# Designing a minibinder for a SWIM zinc finger protein

A histidine sits near the end of a helix in our target, a SWIM zinc finger family protein from Actinomycetes. An acidic loop follows it, and nearby runs a strand whose edge can pair with a binder's backbone.

Target sequence: MAVAFTAGDLRELAGDAGFERGERCVAAVSELRLRDGELRAVVSGTEPYRVWLDVRTLDGDCECPHADEGAFCKHLVAVGLTELGDRNAHFAQDEGDGAAPEDEAALEEDLESLYGYLSDLPRSTLVDLLLDAAEEDAWLRDRLLDRESRGLREYR

Starting minibinder, 92 residues: SKMLILVKIIPLDKGGNEYIYLRVPVDKSDSLREILRKALAQIRNAMKDEEGAKNILLVLQREGGRPVRVRAASAKEVEAAARRGVRRLMRQ

Here is the predicted structure of the unmutated complex.
Amino acid sequence: MAVAFTAGDLRELAGDAGFERGERCVAAVSELRLRDGELRAVVSGTEPYRVWLDVRTLDGDCECPHADEGAFCKHLVAVGLTELGDRNAHFAQDEGDGAAPEDEAALEEDLESLYGYLSDLPRSTLVDLLLDAAEEDAWLRDRLLDRESRGLREYR
Amino acid sequence: SKMLILVKIIPLDKGGNEYIYLRVPVDKSDSLREILRKALAQIRNAMKDEEGAKNILLVLQREGGRPVRVRAASAKEVEAAARRGVRRLMRQ
């Protein structure tokens, strides 16, 4: 479903000051769900506020005091901006890389092929390959060092 | 020093019109085990009410990285898919 609103729509509802406060709240949106054209979110502040926003009508509500007074609050702005930003993060535009199904299938096929190849290599060659990889990949290196320190003691 | 892992969970059986978006804060000094624990905990919690979801696409991203996409056939398989996704993401 296409998004029916723009940042300008949010600014019109919240006013310039409310919109700008909303921009500063975007990072506080910790969880956002879209279901049946309704956004539901949690926005952290002095306390967490639950936020609801209809993407078609921009009817919305928030548990904050400003919304309780009937205003289109900064939290509603932040939720709307998060939806607009997510759309631009190319989650719906993965047309060119086929990352979802084809990358997963290709990775599994590649790993099966590598399993066969690696299983037949001498131990010393496997160690050299792992050390080369650990030189380039800090997370792999840290993981191996952690296992070294624990594996000798935990498994004897 | 902190970084964010962004996770988008999309049940494709709903036509791509529904999703869950999570921001998972982790520490750059966290081990892969700790990153997995933090991410999987948030994903598991988010999926509590999604037992009927099928054909689920997960998209994971971190600052400066390429998006990683993994699939789960059902909600029961989301955690395993997320584990694969986080491992791929952290190898970038």

The histidine is the target's H90, and the strand spans S30 to R35. All structures and binding effects here come from computation, and none has been measured. Each variant makes substitutions in the reference, the best binder so far, and is compared with it.

## 1. L32Q, E50K and L57V

This variant is predicted to impair binding. The binder's loop residue E50 forms salt bridges with target R33 and R35, where a lysine would plausibly be repelled. Binder L32 and L57 have no steady contacts to lose. The variant has no reliable pose, and the three effects cannot be separated.

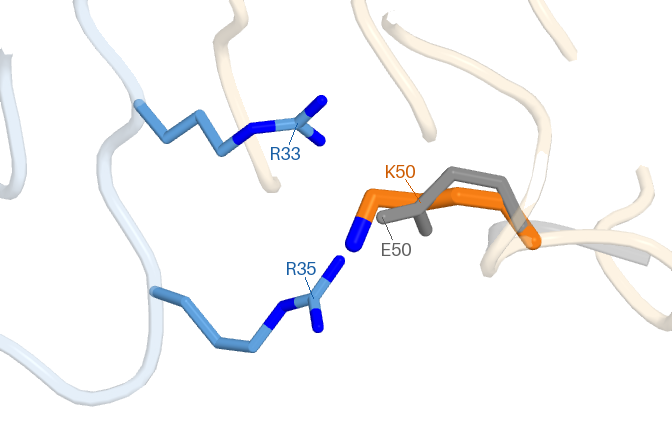
E50K overlaid on the earlier pose near target R33 and R35, with the old side chain gray, the new one orange and target residues blue. Throughout, dashed lines are the polar contacts of just the one model drawn; the discussion ignores those that don't recur across predictions.

## 2. Y19I, R23V and R71I

The result is a predicted loss. On the binder's second strand, Y19 packs against target L32 and L34 and hydrogen-bonds to E83, while R23 bonds to the backbone of target V26 and V29. Binder R71 has no stable contact. Isoleucine and valine cannot make side-chain hydrogen bonds, which may matter, though the new pose is uncertain.

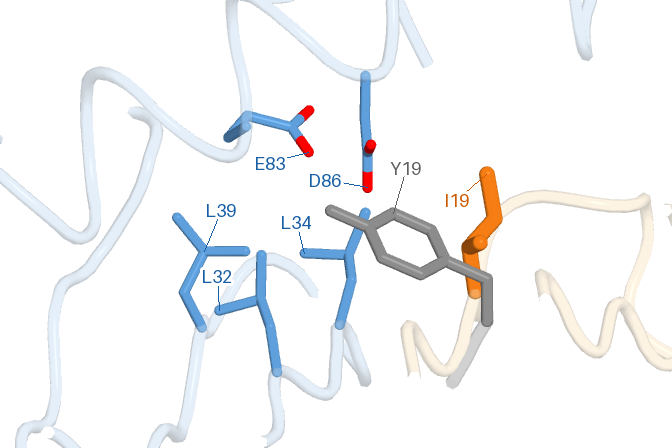
Y19I overlaid on the earlier pose, with target L32, L34, E83 and D86.

## 3. K8R and Y19V

This pair ranks lower and yields no dependable pose. Binder K8, on the first strand, lies against target F91, and arginine keeps its charge. Valine at 19 gives up both ring and hydroxyl. Two losses now involve Y19, suggesting that it matters, although neither tests it alone.

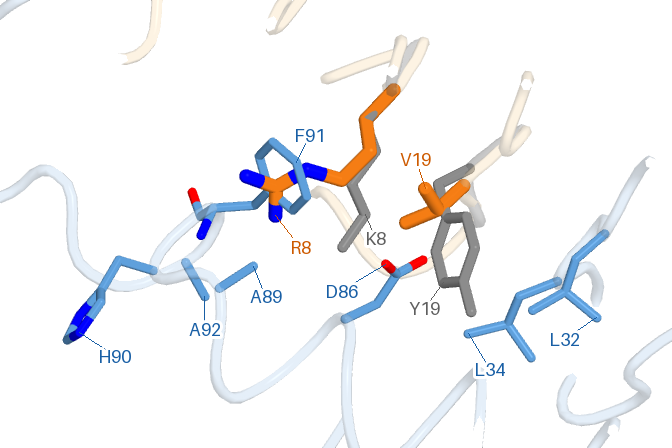
Y19V and K8R overlaid on the earlier pose, with target L32, L34, D86 and F91.

## 4. E50K and V70L

Predicted binding is again impaired, with no trustworthy pose. Binder V70, on the fourth strand, has no steady contact, so suspicion falls on placing a positive K50 beside target R33 and R35.

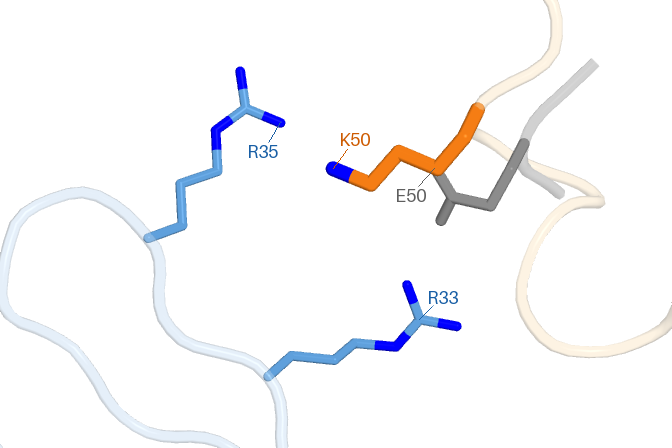
E50K with target R33 and R35.

## 5. R23G and R88E

The ranking is essentially unchanged. The pose shifts, and G23 only grazes target S30, giving up the arginine's hydrogen bonds. In the binder's second helix, R88E removes a salt bridge to target E104. Neither arginine appears essential here.

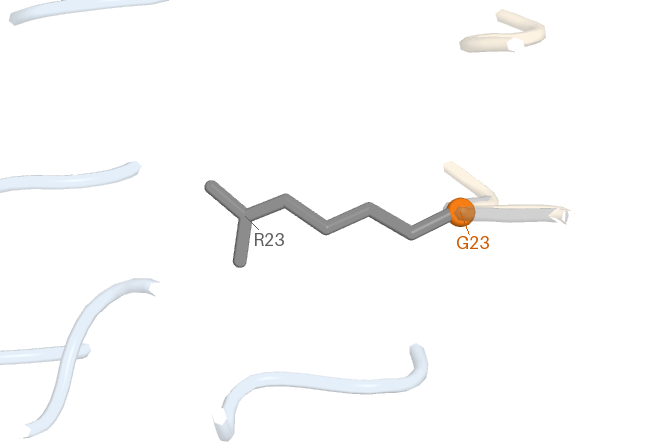
R23G, with the old binder overlaid on the new pose and no target residue close enough to draw.

## 6. Y21M and R69Q

These substitutions are predicted to improve binding. On the second strand, M21 keeps the tyrosine's backbone bond and packing with target L32 but drops its contacts with T82 and D86. On the fourth, Q69 gives up a bond to the target's H90 backbone and salt bridges to D94 and D97. Binder K8 and V59 also leave target F91.

Flexible methionine may suit the shifted pose, but these lost contacts do not explain a gain. This variant becomes the reference.

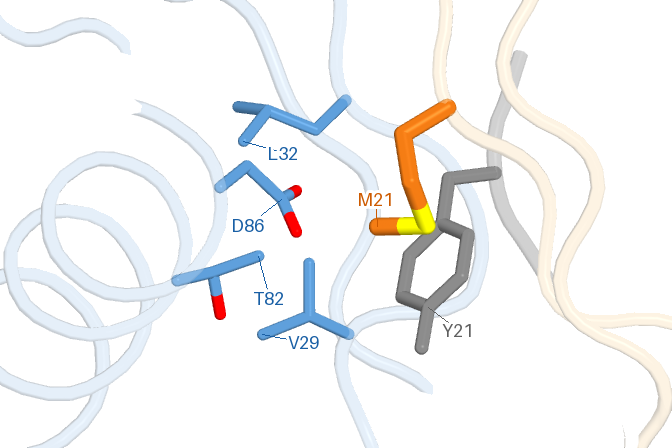
Y21M with target V29, L32, T82 and D86.

## 7. N17S and A46W

A large predicted loss follows, with no reliable pose. The binder's loop residue N17 only brushes target M1 and L34. A46, in the first helix, bonds to target R33 through its backbone, so a bulky tryptophan may crowd that close approach.

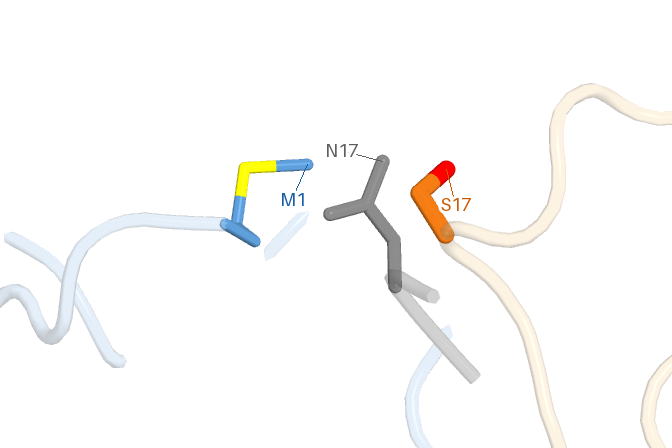
N17S with target M1.

## 8. N17S and E18P

This variant also ranks far lower, and its pose is uncertain. Binder E18 packs against target R35 and forms a salt bridge with it, despite the nearby negative D36. Proline removes the charge and constrains the backbone just before the pairing strand. N17S is common to this loss and the previous one, so it could also be responsible.

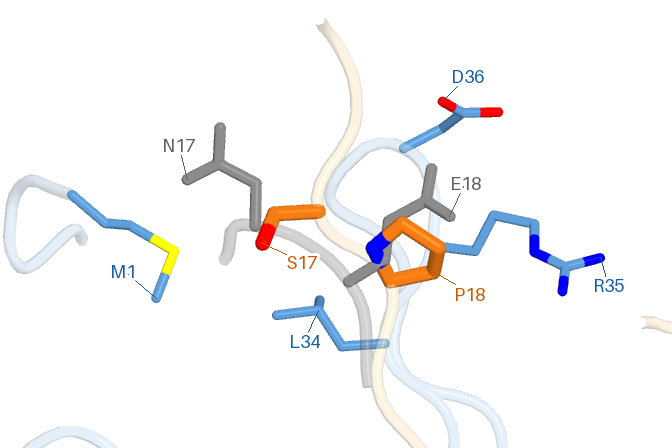
E18P and N17S overlaid on the earlier pose, with target M1, L34, R35 and D36.

## 9. R87K and R91E

Predicted binding stays about level. Both positions lie in the binder's second helix, and neither holds a target contact before or after, although the pose moves.

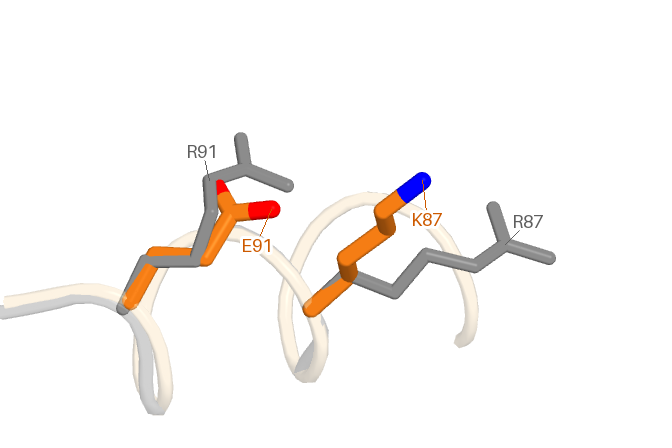
R91E and R87K, with the old binder overlaid on the new pose and no target residue close enough to draw.

## 10. L32E and L57K

Here the result is a predicted gain. On the binder's third strand, L57 only skims target H90. In the shifted pose, neither K57 nor the first helix's E32 has a steady contact, so the contacts leave the gain unexplained. Both substitutions are carried forward.

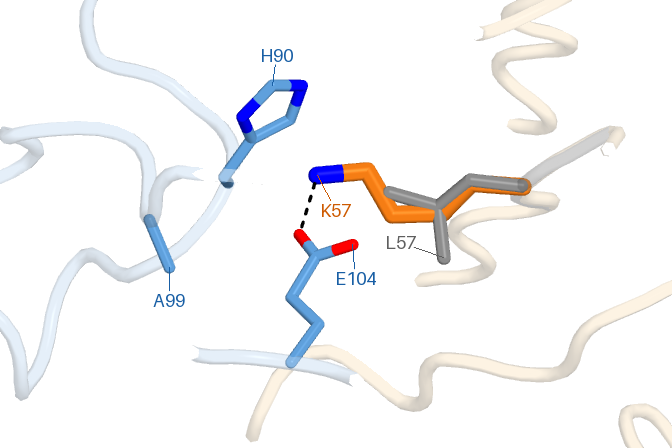
L57K, with the old binder overlaid on the new pose, near target H90, A99 and E104.

## 11. L22V and R66A

The variant ranks about the same. On the second strand, valine packs against target E31 as leucine does. The binder's loop position 66 loses its contact with target Q93, while binder L4 gains one with A27 as the pose shifts.

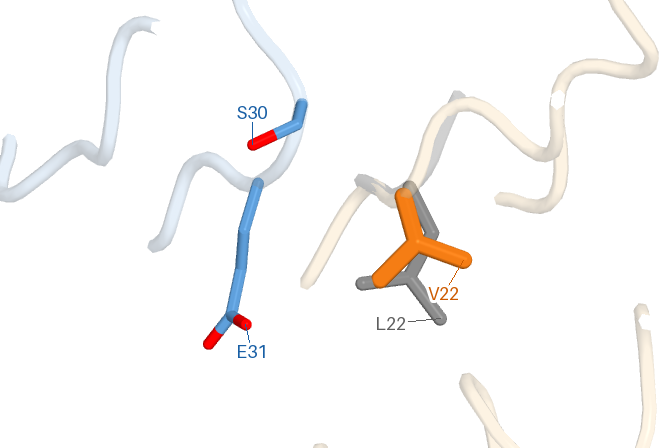
L22V, with the old binder overlaid on the new pose, near target S30 and E31.

## 12. L22Q and Q69E

This pair is predicted to impair binding severely. Q22 trades packing on target E31 for a hydrogen bond to its backbone, and binder R23 loses its backbone bond to target S30, hinting at disturbed strand pairing. Position 69 has no steady contact either way, though a negative charge may be unwelcome near the target's acidic stretch.

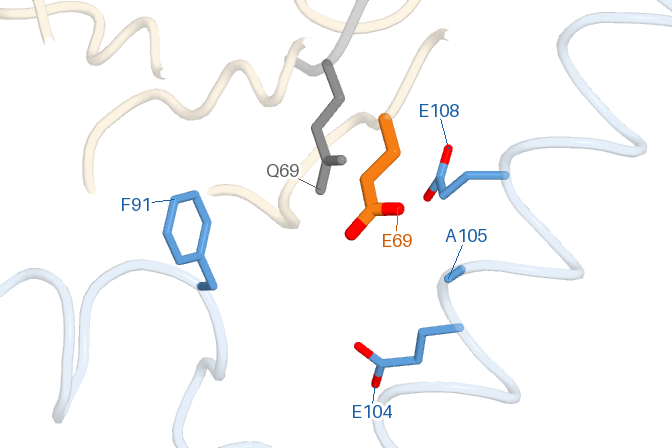
Q69E with target F91, E104, A105 and E108.

## 13. K8Y and G16D

The variant ranks higher and becomes the reference. Where K8 only packs against target D86, Y8 also hydrogen-bonds to it and reaches H90. In the shifted pose, binder Y19 bonds to D86 too, and the loop's new D16 lightly touches target F91. Two hydroxyl donors around one carboxylate plausibly help, though the credit may be shared with D16.

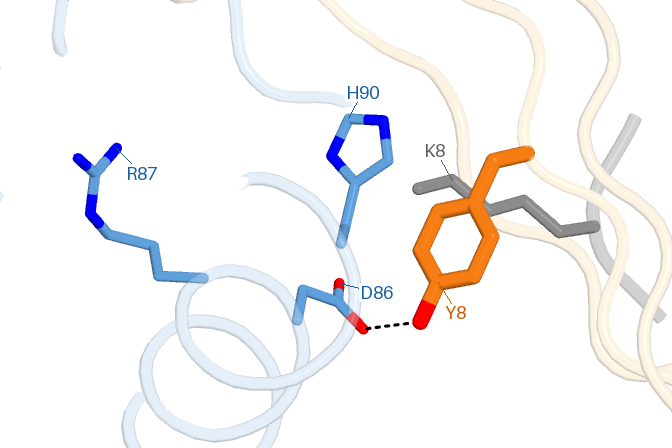
K8Y with target D86, R87 and H90.

## 14. Y8N and I10W

The predicted loss is large. Y8's hold on target D86 and H90 disappears, as does I10's packing on H90, and neither new first-strand residue finds a steady partner. The pose shifts, pulling binder Y19 off D86 and bringing binder K14 near the like-charged target R35.

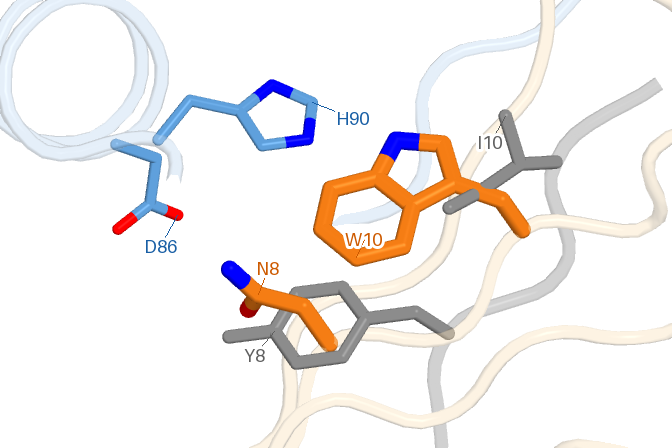
Y8N and I10W with target D86 and H90.

## 15. Y8N, I10W and L22R

This combination brings a large predicted gain. N8 hydrogen-bonds to target D86, and W10 packs against H90. Binder D16 now bonds to target H90 and the R87 backbone, and L4 meets target A27, while A46 loses its bond to target R33.

Only L22R separates this variant from the previous one, so it makes the difference in this background. R22 packs against target E31, as leucine does, with no salt bridge seen. Its positive charge may favor a pose in which N8 and W10 fit. All three are carried forward.

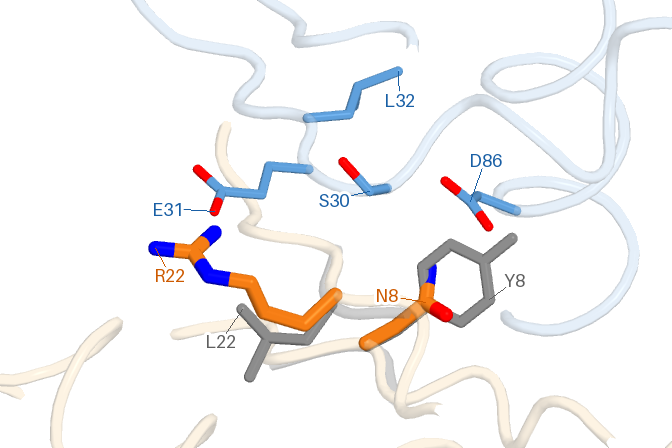
Y8N and L22R, with the old binder overlaid on the new pose, near target S30, E31, L32 and D86.

## 16. D16G and M21Y

Restoring these two starting residues ranks far lower and leaves no reliable pose. Glycine cannot replace D16's side-chain contacts with target H90 and F91. M21 nestles among target V29, L32 and D86, where a rigid ring may fit less well. Either change could be responsible.

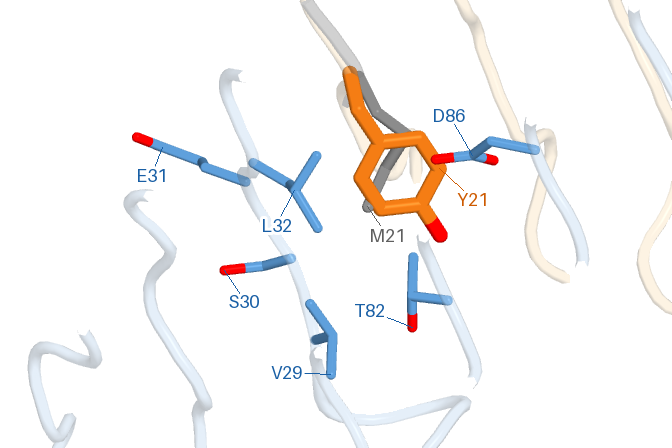
M21Y overlaid on the earlier pose, with target V29, L32, T82 and D86.

## 17. R44M and A80V

There is no clear change in predicted binding. Neither of these binder helix positions has a steady target contact before or after. Elsewhere, new contacts with target D146, R147 and R150 accompany lost ones with A27 and D97.

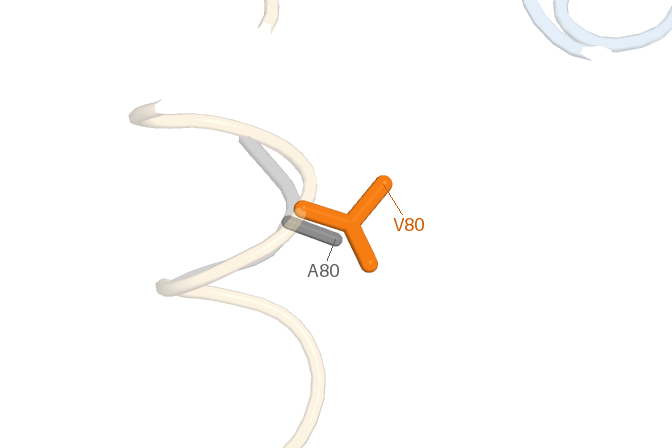
A80V, with the old binder overlaid on the new pose and no target residue close enough to draw.

## 18. L6V and E50P

The ranking holds roughly steady. On the first strand, valine grazes target D86 just as leucine does. P50 gives up the salt bridge to target R33, while binder S29 and Q61 gain contacts with target R147 and A89. The bridge seems dispensable here, so the earlier E50K losses may reflect repulsion more than its removal.

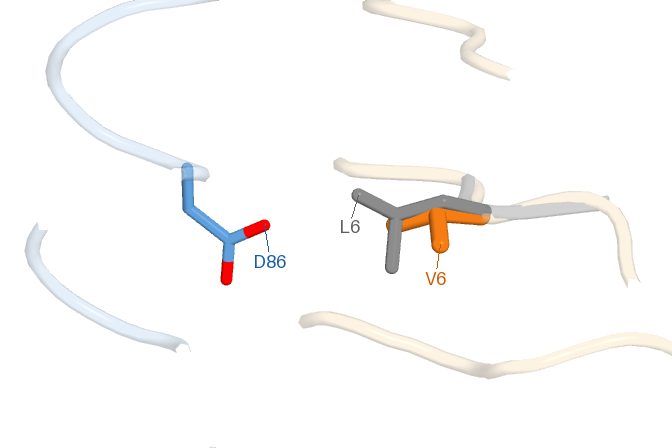
L6V, with the old binder overlaid on the new pose, near target D86.

## What this target wants

The best design is variant 15, which ranks far above the start and has a confidently predicted interface. Relative to the start, it carries K8N, I10W, G16D, Y21M, L22R, L32E, L57K and R69Q.

Final sequence: SKMLILVNIWPLDKGDNEYIMRRVPVDKSDSEREILRKALAQIRNAMKDEEGAKNIKLVLQREGGRPVQVRAASAKEVEAAARRGVRRLMRQ

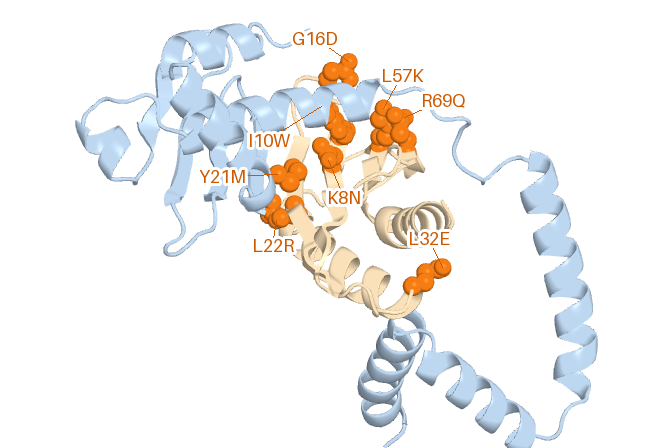
The final complex, with the target pale blue, the binder pale orange and side chains that differ from the start as orange spheres.

The predictions favor a binder strand paired with the target's exposed edge, through backbone bonds from binder 19, 21 and 23 to target L34, L32 and S30. Along it, they favor tyrosine at 19, packing on the leucines and bonding to target E83 and D86, and flexible methionine at 21. Arginine at 22, against target E31, is favored in combination with N8 and W10.

On the target's helix, the models favor a hydrogen-bond donor at binder 8 for D86. Around H90, they place a broad ring at binder 10 and polar partners at 16, 57 and 69. Binder R84 and R88 meet the acidic loop through salt bridges to target D97 and D94.

The predictions disfavor variants with lysine at 50, facing the target's arginines, or a branched aliphatic residue at 19. They also count against N17S paired with A46W or E18P, L22Q with Q69E, and D16G with M21Y. These substitutions all come in groups, so the warnings apply most firmly to the combinations tried.